Side-chain changes in a minibinder against a Clostridium ATP-cone protein

The starting design was a 79-residue minibinder of three helices, set against an ATP-cone domain-containing protein from Clostridium.

Target sequence: MNVIKKNGRIQNFDESKIKVSILNASSSGSSLLNESDIKIIVEDVTKLLEKLRGSEQNTSSYEIMGAIINILKRDGFDEVISSYIGYKKE

Starting design: SLALEMVPALEDVLRRIKKGRDVKRGESLLKLMNGKLKEMREDLRESVTEEDKRLIRTLIAGIEAVRKEAEEFLKEEQN

The binder's first helix lay along the target's helical face, with Leu2 against target Leu48, Leu52, Gly66 and Ala67, and Met6 against target Met65, Ile69 and Ile85. Binder Asp12 and Arg16 formed salt bridges with target Lys73 and Asp78. From the second helix, Leu32 and Lys36 met the target between Ser82 and Gly86, while Asp43 paired with target Lys6. All three helices touched the target's Tyr62.

Every structure and binding outcome described here was computed, and none was measured. Each variant was made from the reference, meaning the best design up to that point, and compared with it.

1. With proline in place of Ala3, predicted binding improved. Alanine had rested on the target's Tyr62, and proline kept that contact while reaching target Glu63 as well. Proline is well tolerated in the first turn of a helix, where its ring probably added contact surface at little structural cost. This variant became the reference.

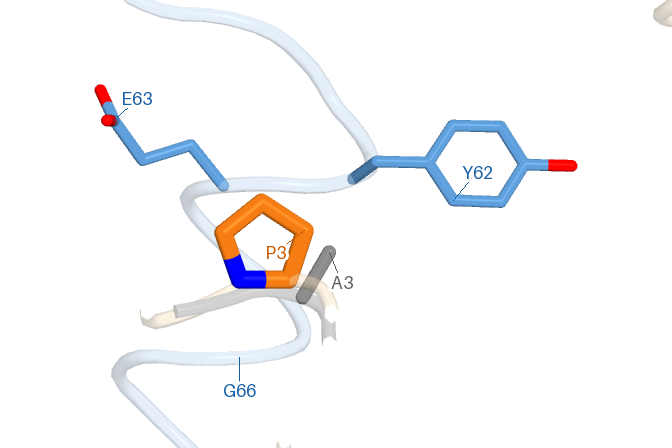
Proline in place of Ala3 beside target Tyr62, Glu63 and Gly66, with the old side chain gray, the new one orange and target residues blue. In every panel, a dashed line is a polar contact in that particular model; some don't hold up in repeat predictions, and the text doesn't count them.

2. Carrying glutamine in place of Lys36, the binder was predicted to fall far short of the reference. Lysine had lain against the target's Ile85 and hydrogen-bonded to its backbone. The shorter glutamine did neither, only grazing target Met65 and Lys89, and binder Leu32 lost target Ser82. Lysine's long stem and charged tip apparently helped seat the second helix.

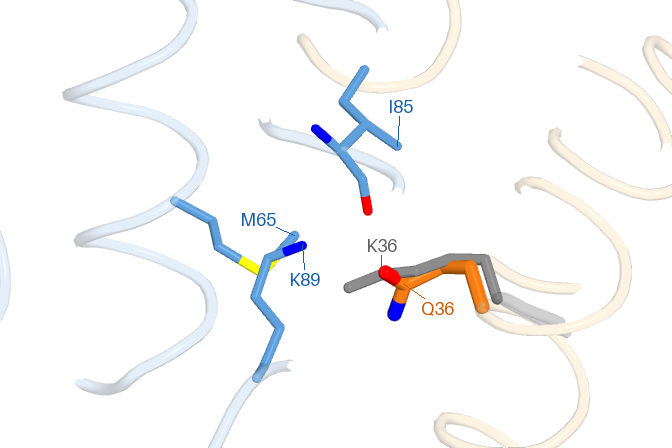
Glutamine in place of Lys36, with target Met65, Ile85 and Lys89.

3. As for isoleucine in place of Val13, alanine in place of Ser28 and threonine in place of Leu55, modelled binding improved. Position 13 still met the target's Ser82, position 55 still met its Tyr62, and position 28 made no lasting contact. Binder Glu5 gained target Gly66 and Ile69, and binder Val48 formed a backbone hydrogen bond with target Lys6, although Met40 drew away from target Tyr62. No single change could be credited, and all three were carried forward.

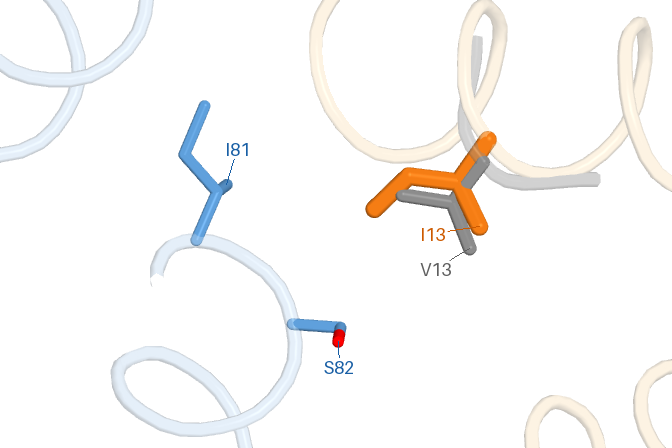
Isoleucine in place of Val13, with target Ile81 and Ser82.

4. The binder was modified with proline in place of Thr49, and its predicted affinity fell. Neither residue at this loop position held on to the target. Neighbouring Val48 now leaned on target Lys6 but lost their backbone hydrogen bond, and binder Thr55 left target Tyr62. The rigid ring may have shifted the loop unfavourably in this setting.

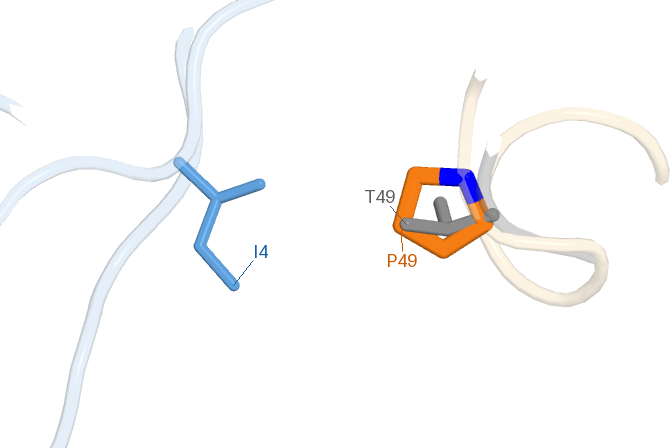
Proline in place of Thr49, with target Ile4.

5. Relative to the reference, phenylalanine in place of Met40 and glutamine in place of Glu42 made a better predicted binder. Methionine had only brushed the target's Tyr62, whereas phenylalanine packed against both Tyr62 and Met65, natural partners for an aromatic ring. Binder Asp52 also gained the tyrosine as Leu59 withdrew. Position 42 had no lasting contact, making phenylalanine the likelier cause, though it was not tested alone. Both changes entered the reference.

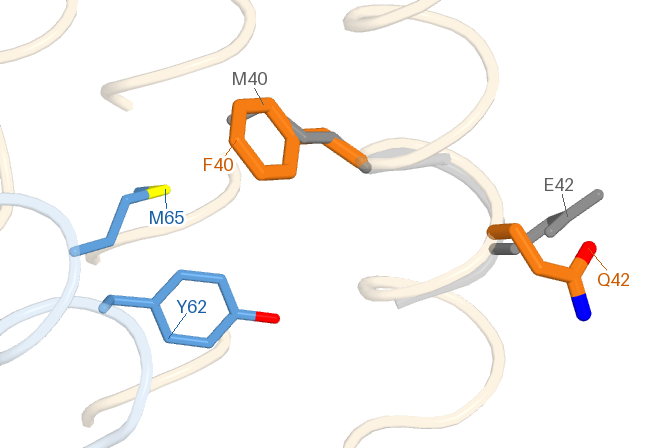
Phenylalanine in place of Met40 and glutamine in place of Glu42, with target Tyr62 and Met65.

6. With tyrosine in place of Leu10, lysine in place of Leu32 and aspartate in place of Val48, predicted binding deteriorated sharply. Tyrosine hydrogen-bonded to the backbone of target Ile85, while binder Lys36 lost its bond there. The new lysine hydrogen-bonded to target Ser82 but gave up leucine's packing on Ile85, and aspartate loosened the hold on target Lys6 and Asn7. The new polar contacts seemingly could not repay these losses.

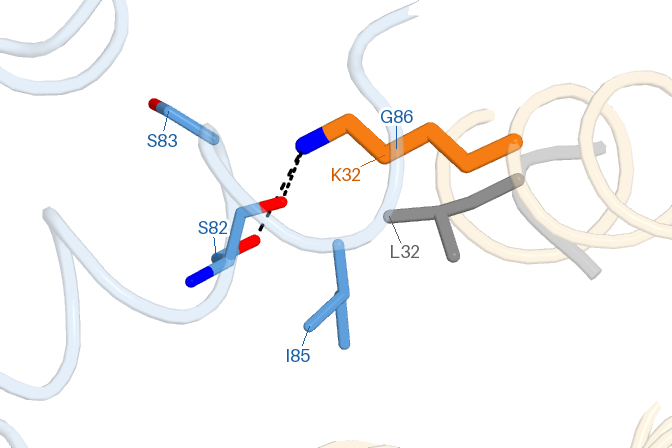
Lysine in place of Leu32, with target Ser82, Ser83, Ile85 and Gly86.

7. When proline in place of Thr49 was included again, now alongside Phe40 and Gln42, the binder was expected to track the reference closely. Threonine had skimmed the target, and proline settled against target Ile4, Lys6 and Gly8. The added contact brought no clear gain, and the contrast with variant 4 suggested that this change depended on its surroundings.

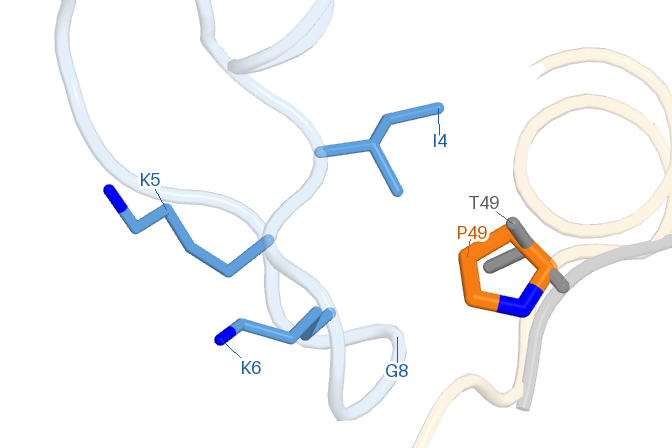
Proline in place of Thr49, with target Ile4, Lys5, Lys6 and Gly8.

8. In the case of lysine in place of Arg16 and serine in place of Ala65, computed binding was essentially unaffected. Arginine by now scarcely reached the target's Asp78, and lysine formed a salt bridge with it. Binder position 65 stayed off the interface. An ion pair at the rim competes with water, which may be why this one yielded little.

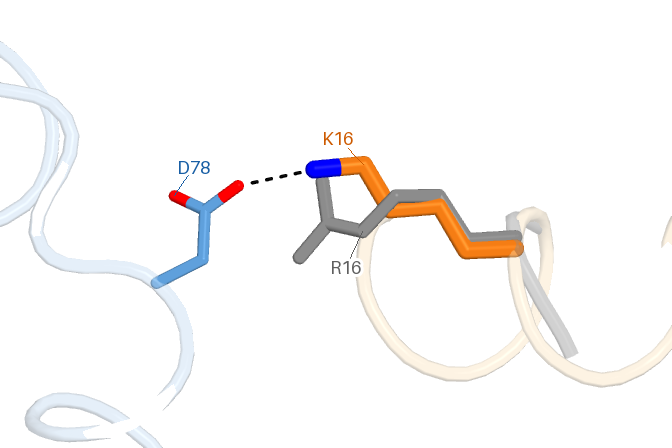
Lysine in place of Arg16, with target Asp78.

9. The binder received asparagine in place of Asp43 and leucine in place of Ile56, and its predicted affinity held steady. Asparagine exchanged the salt bridge to target Lys6 for a hydrogen bond and kept the bond to target Tyr62. Leucine lay against that tyrosine as isoleucine had. Hydrogen bonding without charge thus appeared sufficient at position 43.

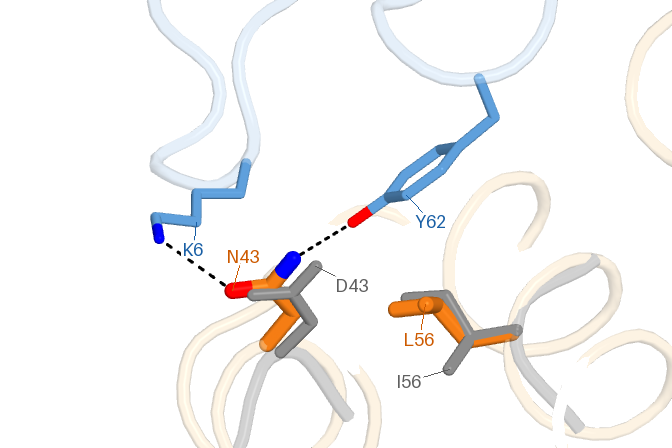
Asparagine in place of Asp43 and leucine in place of Ile56, with target Lys6 and Tyr62.

10. Against the reference, lysine in place of Arg16 on its own gave an equivalent predicted binder. The salt bridge to target Asp78 formed again, so its lack of benefit in variant 8 was unlikely to reflect masking by the serine.

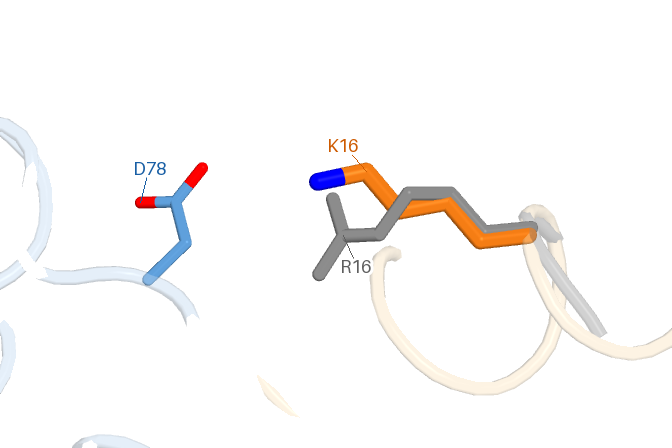
Lysine in place of Arg16, with target Asp78.

11. After the introduction of leucine in place of Met6, lysine in place of Arg21 and proline in place of Thr49, modelled binding deteriorated. Leucine retained target Met65, Ile69 and Ile85, and neither loop residue made a lasting contact. However, binder Leu2 lost target Asn70, and binder Glu5 lost target Gly66 and Ile69. Branched leucine may have seated the first helix less snugly than flexible methionine, but it was not isolated. New salt bridges from binder Arg16 and Glu39 did not rescue the variant.

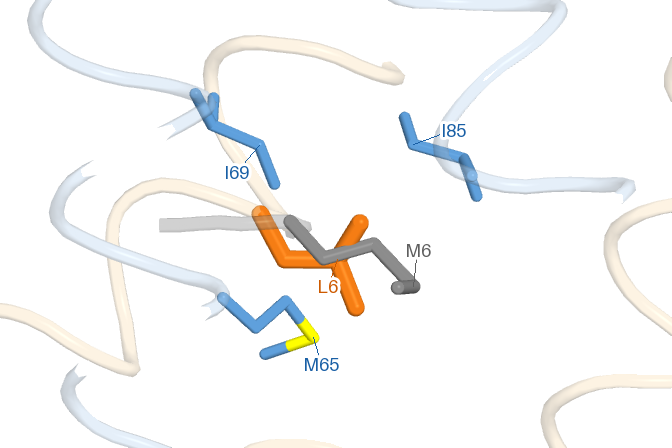
Leucine in place of Met6, with target Met65, Ile69 and Ile85.

12. Bearing alanine in place of Glu5, the binder was predicted to keep pace with the reference. Glutamate had stretched across the target's Gly66, Ile69 and Asn70, whereas alanine reached only Gly66. The rest of the glutamate side chain apparently contributed little on balance.

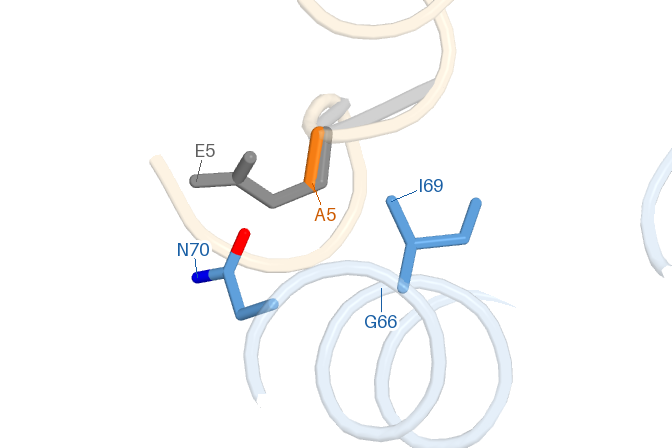
Alanine in place of Glu5, with target Gly66, Ile69 and Asn70.

13. With isoleucine in place of Glu5, alanine in place of Val48 and phenylalanine in place of Leu59, predicted binding suffered greatly. Isoleucine kept glutamate's partners, but alanine lost the grip on target Lys6 and Asn7. The new phenylalanine pressed on target Tyr62 and Met65, while binder Phe40 lost Met65, Thr55 lost Tyr62 and Leu2 lost target Glu63. A second ring may have crowded the site, though the loosened loop could also have been responsible. Additional salt bridges did not compensate.

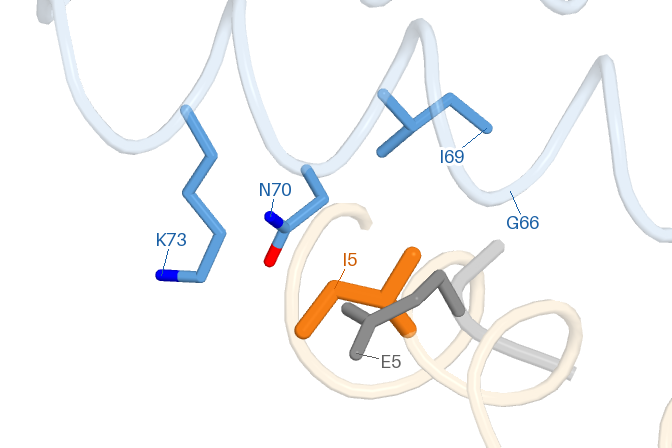
Isoleucine in place of Glu5, with target Gly66, Ile69, Asn70 and Lys73.

14. The binder was given glutamate in place of Asp12, proline in place of Val48 and leucine in place of Ile56, and its computed affinity stayed level. Position 12 lost its salt bridge to target Lys73, and leucine kept target Tyr62. Proline, which has no amide hydrogen, stayed against target Asn7 but lacked the backbone bond to Lys6. Neither lost bond seemed essential, although new salt bridges from binder Arg16 and Glu39 may have offset them.

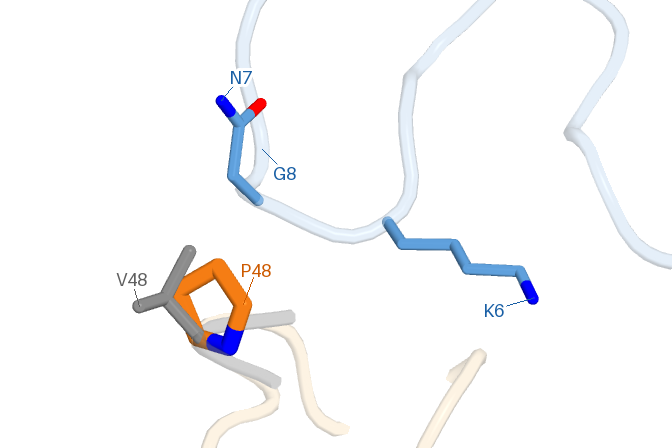
Proline in place of Val48, with target Lys6, Asn7 and Gly8.

15. Compared with the reference, arginine in place of Glu5, isoleucine in place of Ala9 and alanine in place of Leu32 made an equally good predicted binder. Arginine merely grazed target Asn70, and alanine kept only target Ile85. Isoleucine, however, reached target Ile69 and Lys73, and binder Ile13 shifted from target Ser82 to Asp78 and Ile81. Gains and losses may have cancelled. Binder Lys36 also lost its hydrogen bond, suggesting that this bond alone did not explain variant 2.

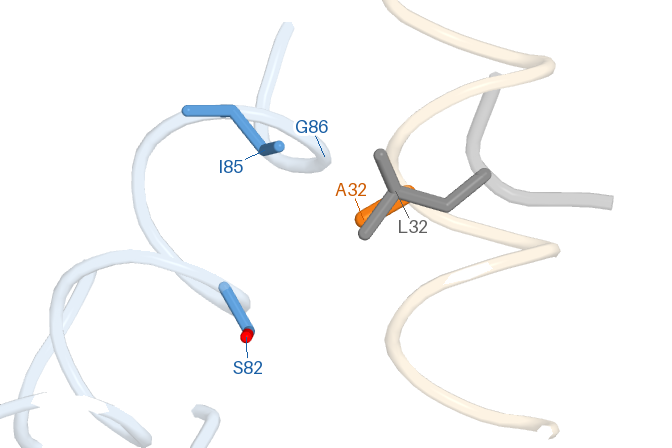
Alanine in place of Leu32, with target Ser82, Ile85 and Gly86.

16. With tryptophan in place of Arg16, methionine in place of Phe40 and glutamate in place of Asp52, predicted binding declined. Tryptophan lay against target Asp78, but methionine failed to hold target Met65. Glutamate and binder Thr55 slipped from target Tyr62 as Leu59 returned to it, and binder Leu2 lost target Glu63. The result fitted a preference for phenylalanine at position 40 without proving it.

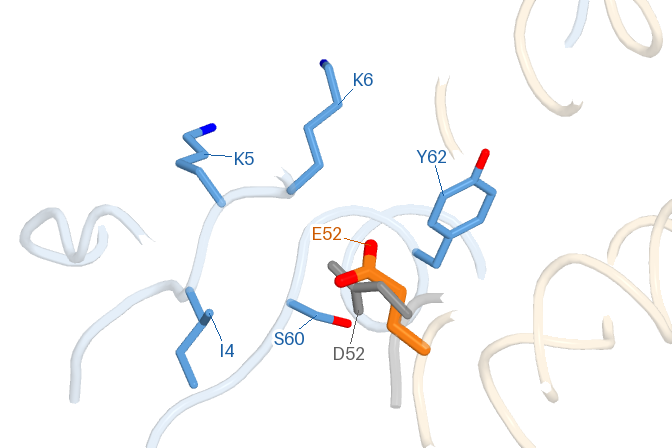
Glutamate in place of Asp52, with target Lys6, Ser60 and Tyr62.

17. With lysine in place of Arg21 as its only change, the binder was expected to match the reference. This loop position had no lasting target contact with either residue, and the charge was conserved. The swap was therefore an unlikely cause of the decline in variant 11.

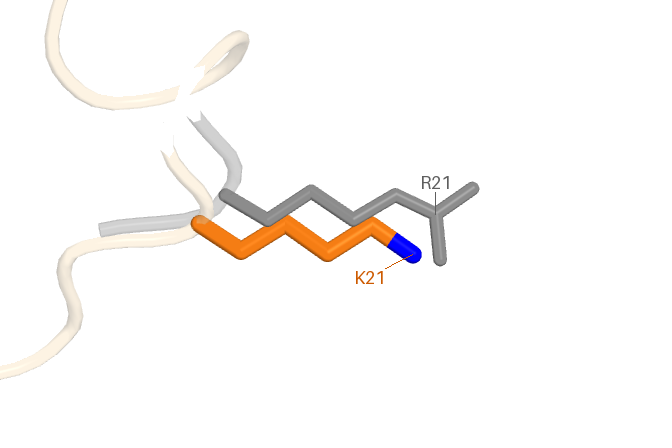
Lysine in place of Arg21, with no target residue close enough to be drawn.

18. As to alanine in place of Leu2 and alanine in place of Val48, modelled binding suffered. Leucine had packed against target Leu48, Glu63, Gly66, Ala67 and Asn70, whereas its replacement only skimmed the surface. Alanine at position 48 this time kept both the backbone bond to target Lys6 and the contact with Asn7. The vacated space at position 2 was thus the more probable cause.

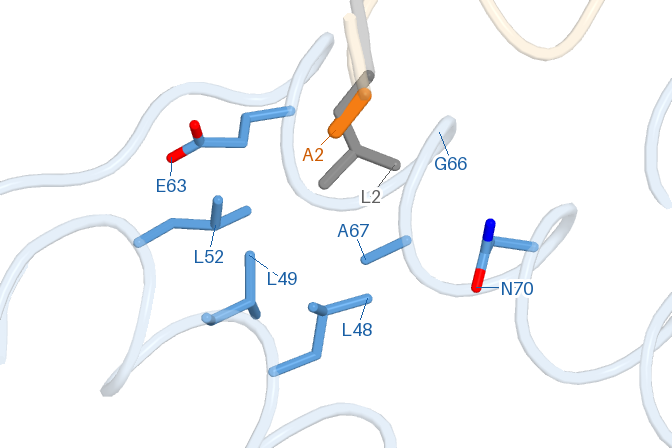
Alanine in place of Leu2, with target Leu48, Leu52, Glu63, Gly66, Ala67 and Asn70.

The best design overall was variant 5, which carried Pro3, Ile13, Ala28, Phe40, Gln42 and Thr55. It was predicted to bind far better than the starting design, with a confidently modelled interface.

Final design: SLPLEMVPALEDILRRIKKGRDVKRGEALLKLMNGKLKEFRQDLRESVTEEDKRTIRTLIAGIEAVRKEAEEFLKEEQN

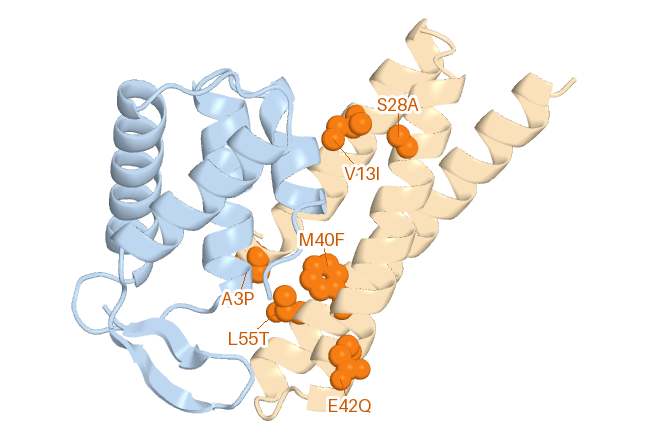
The final complex, with the target pale blue, the binder pale orange and side chains that differ from the start as orange spheres.

The predictions favored close, mostly nonpolar packing on this target's helical face. At the start of the binder, they favored leucine at position 2 over target Gly66 and Ala67, proline at 3 against target Tyr62 and Glu63, and methionine at 6 among target Met65, Ile69 and Ile85. In the second helix, they favored lysine at 36 along target Ile85, phenylalanine at 40 against target Tyr62 and Met65, and a hydrogen-bonding residue at 43. Valine or proline at binder position 48 suited target Asn7. Only the preferences at positions 3 and 36 rested on single changes.

The predictions weighed against glutamine at binder position 36 and, less certainly, against a small residue at 2, a second aromatic ring at 59, or polar replacements for the nonpolar residues at 10, 32 and 48. Positions 5 and 21 tolerated change, and extra salt bridges at the rim brought no clear predicted gain.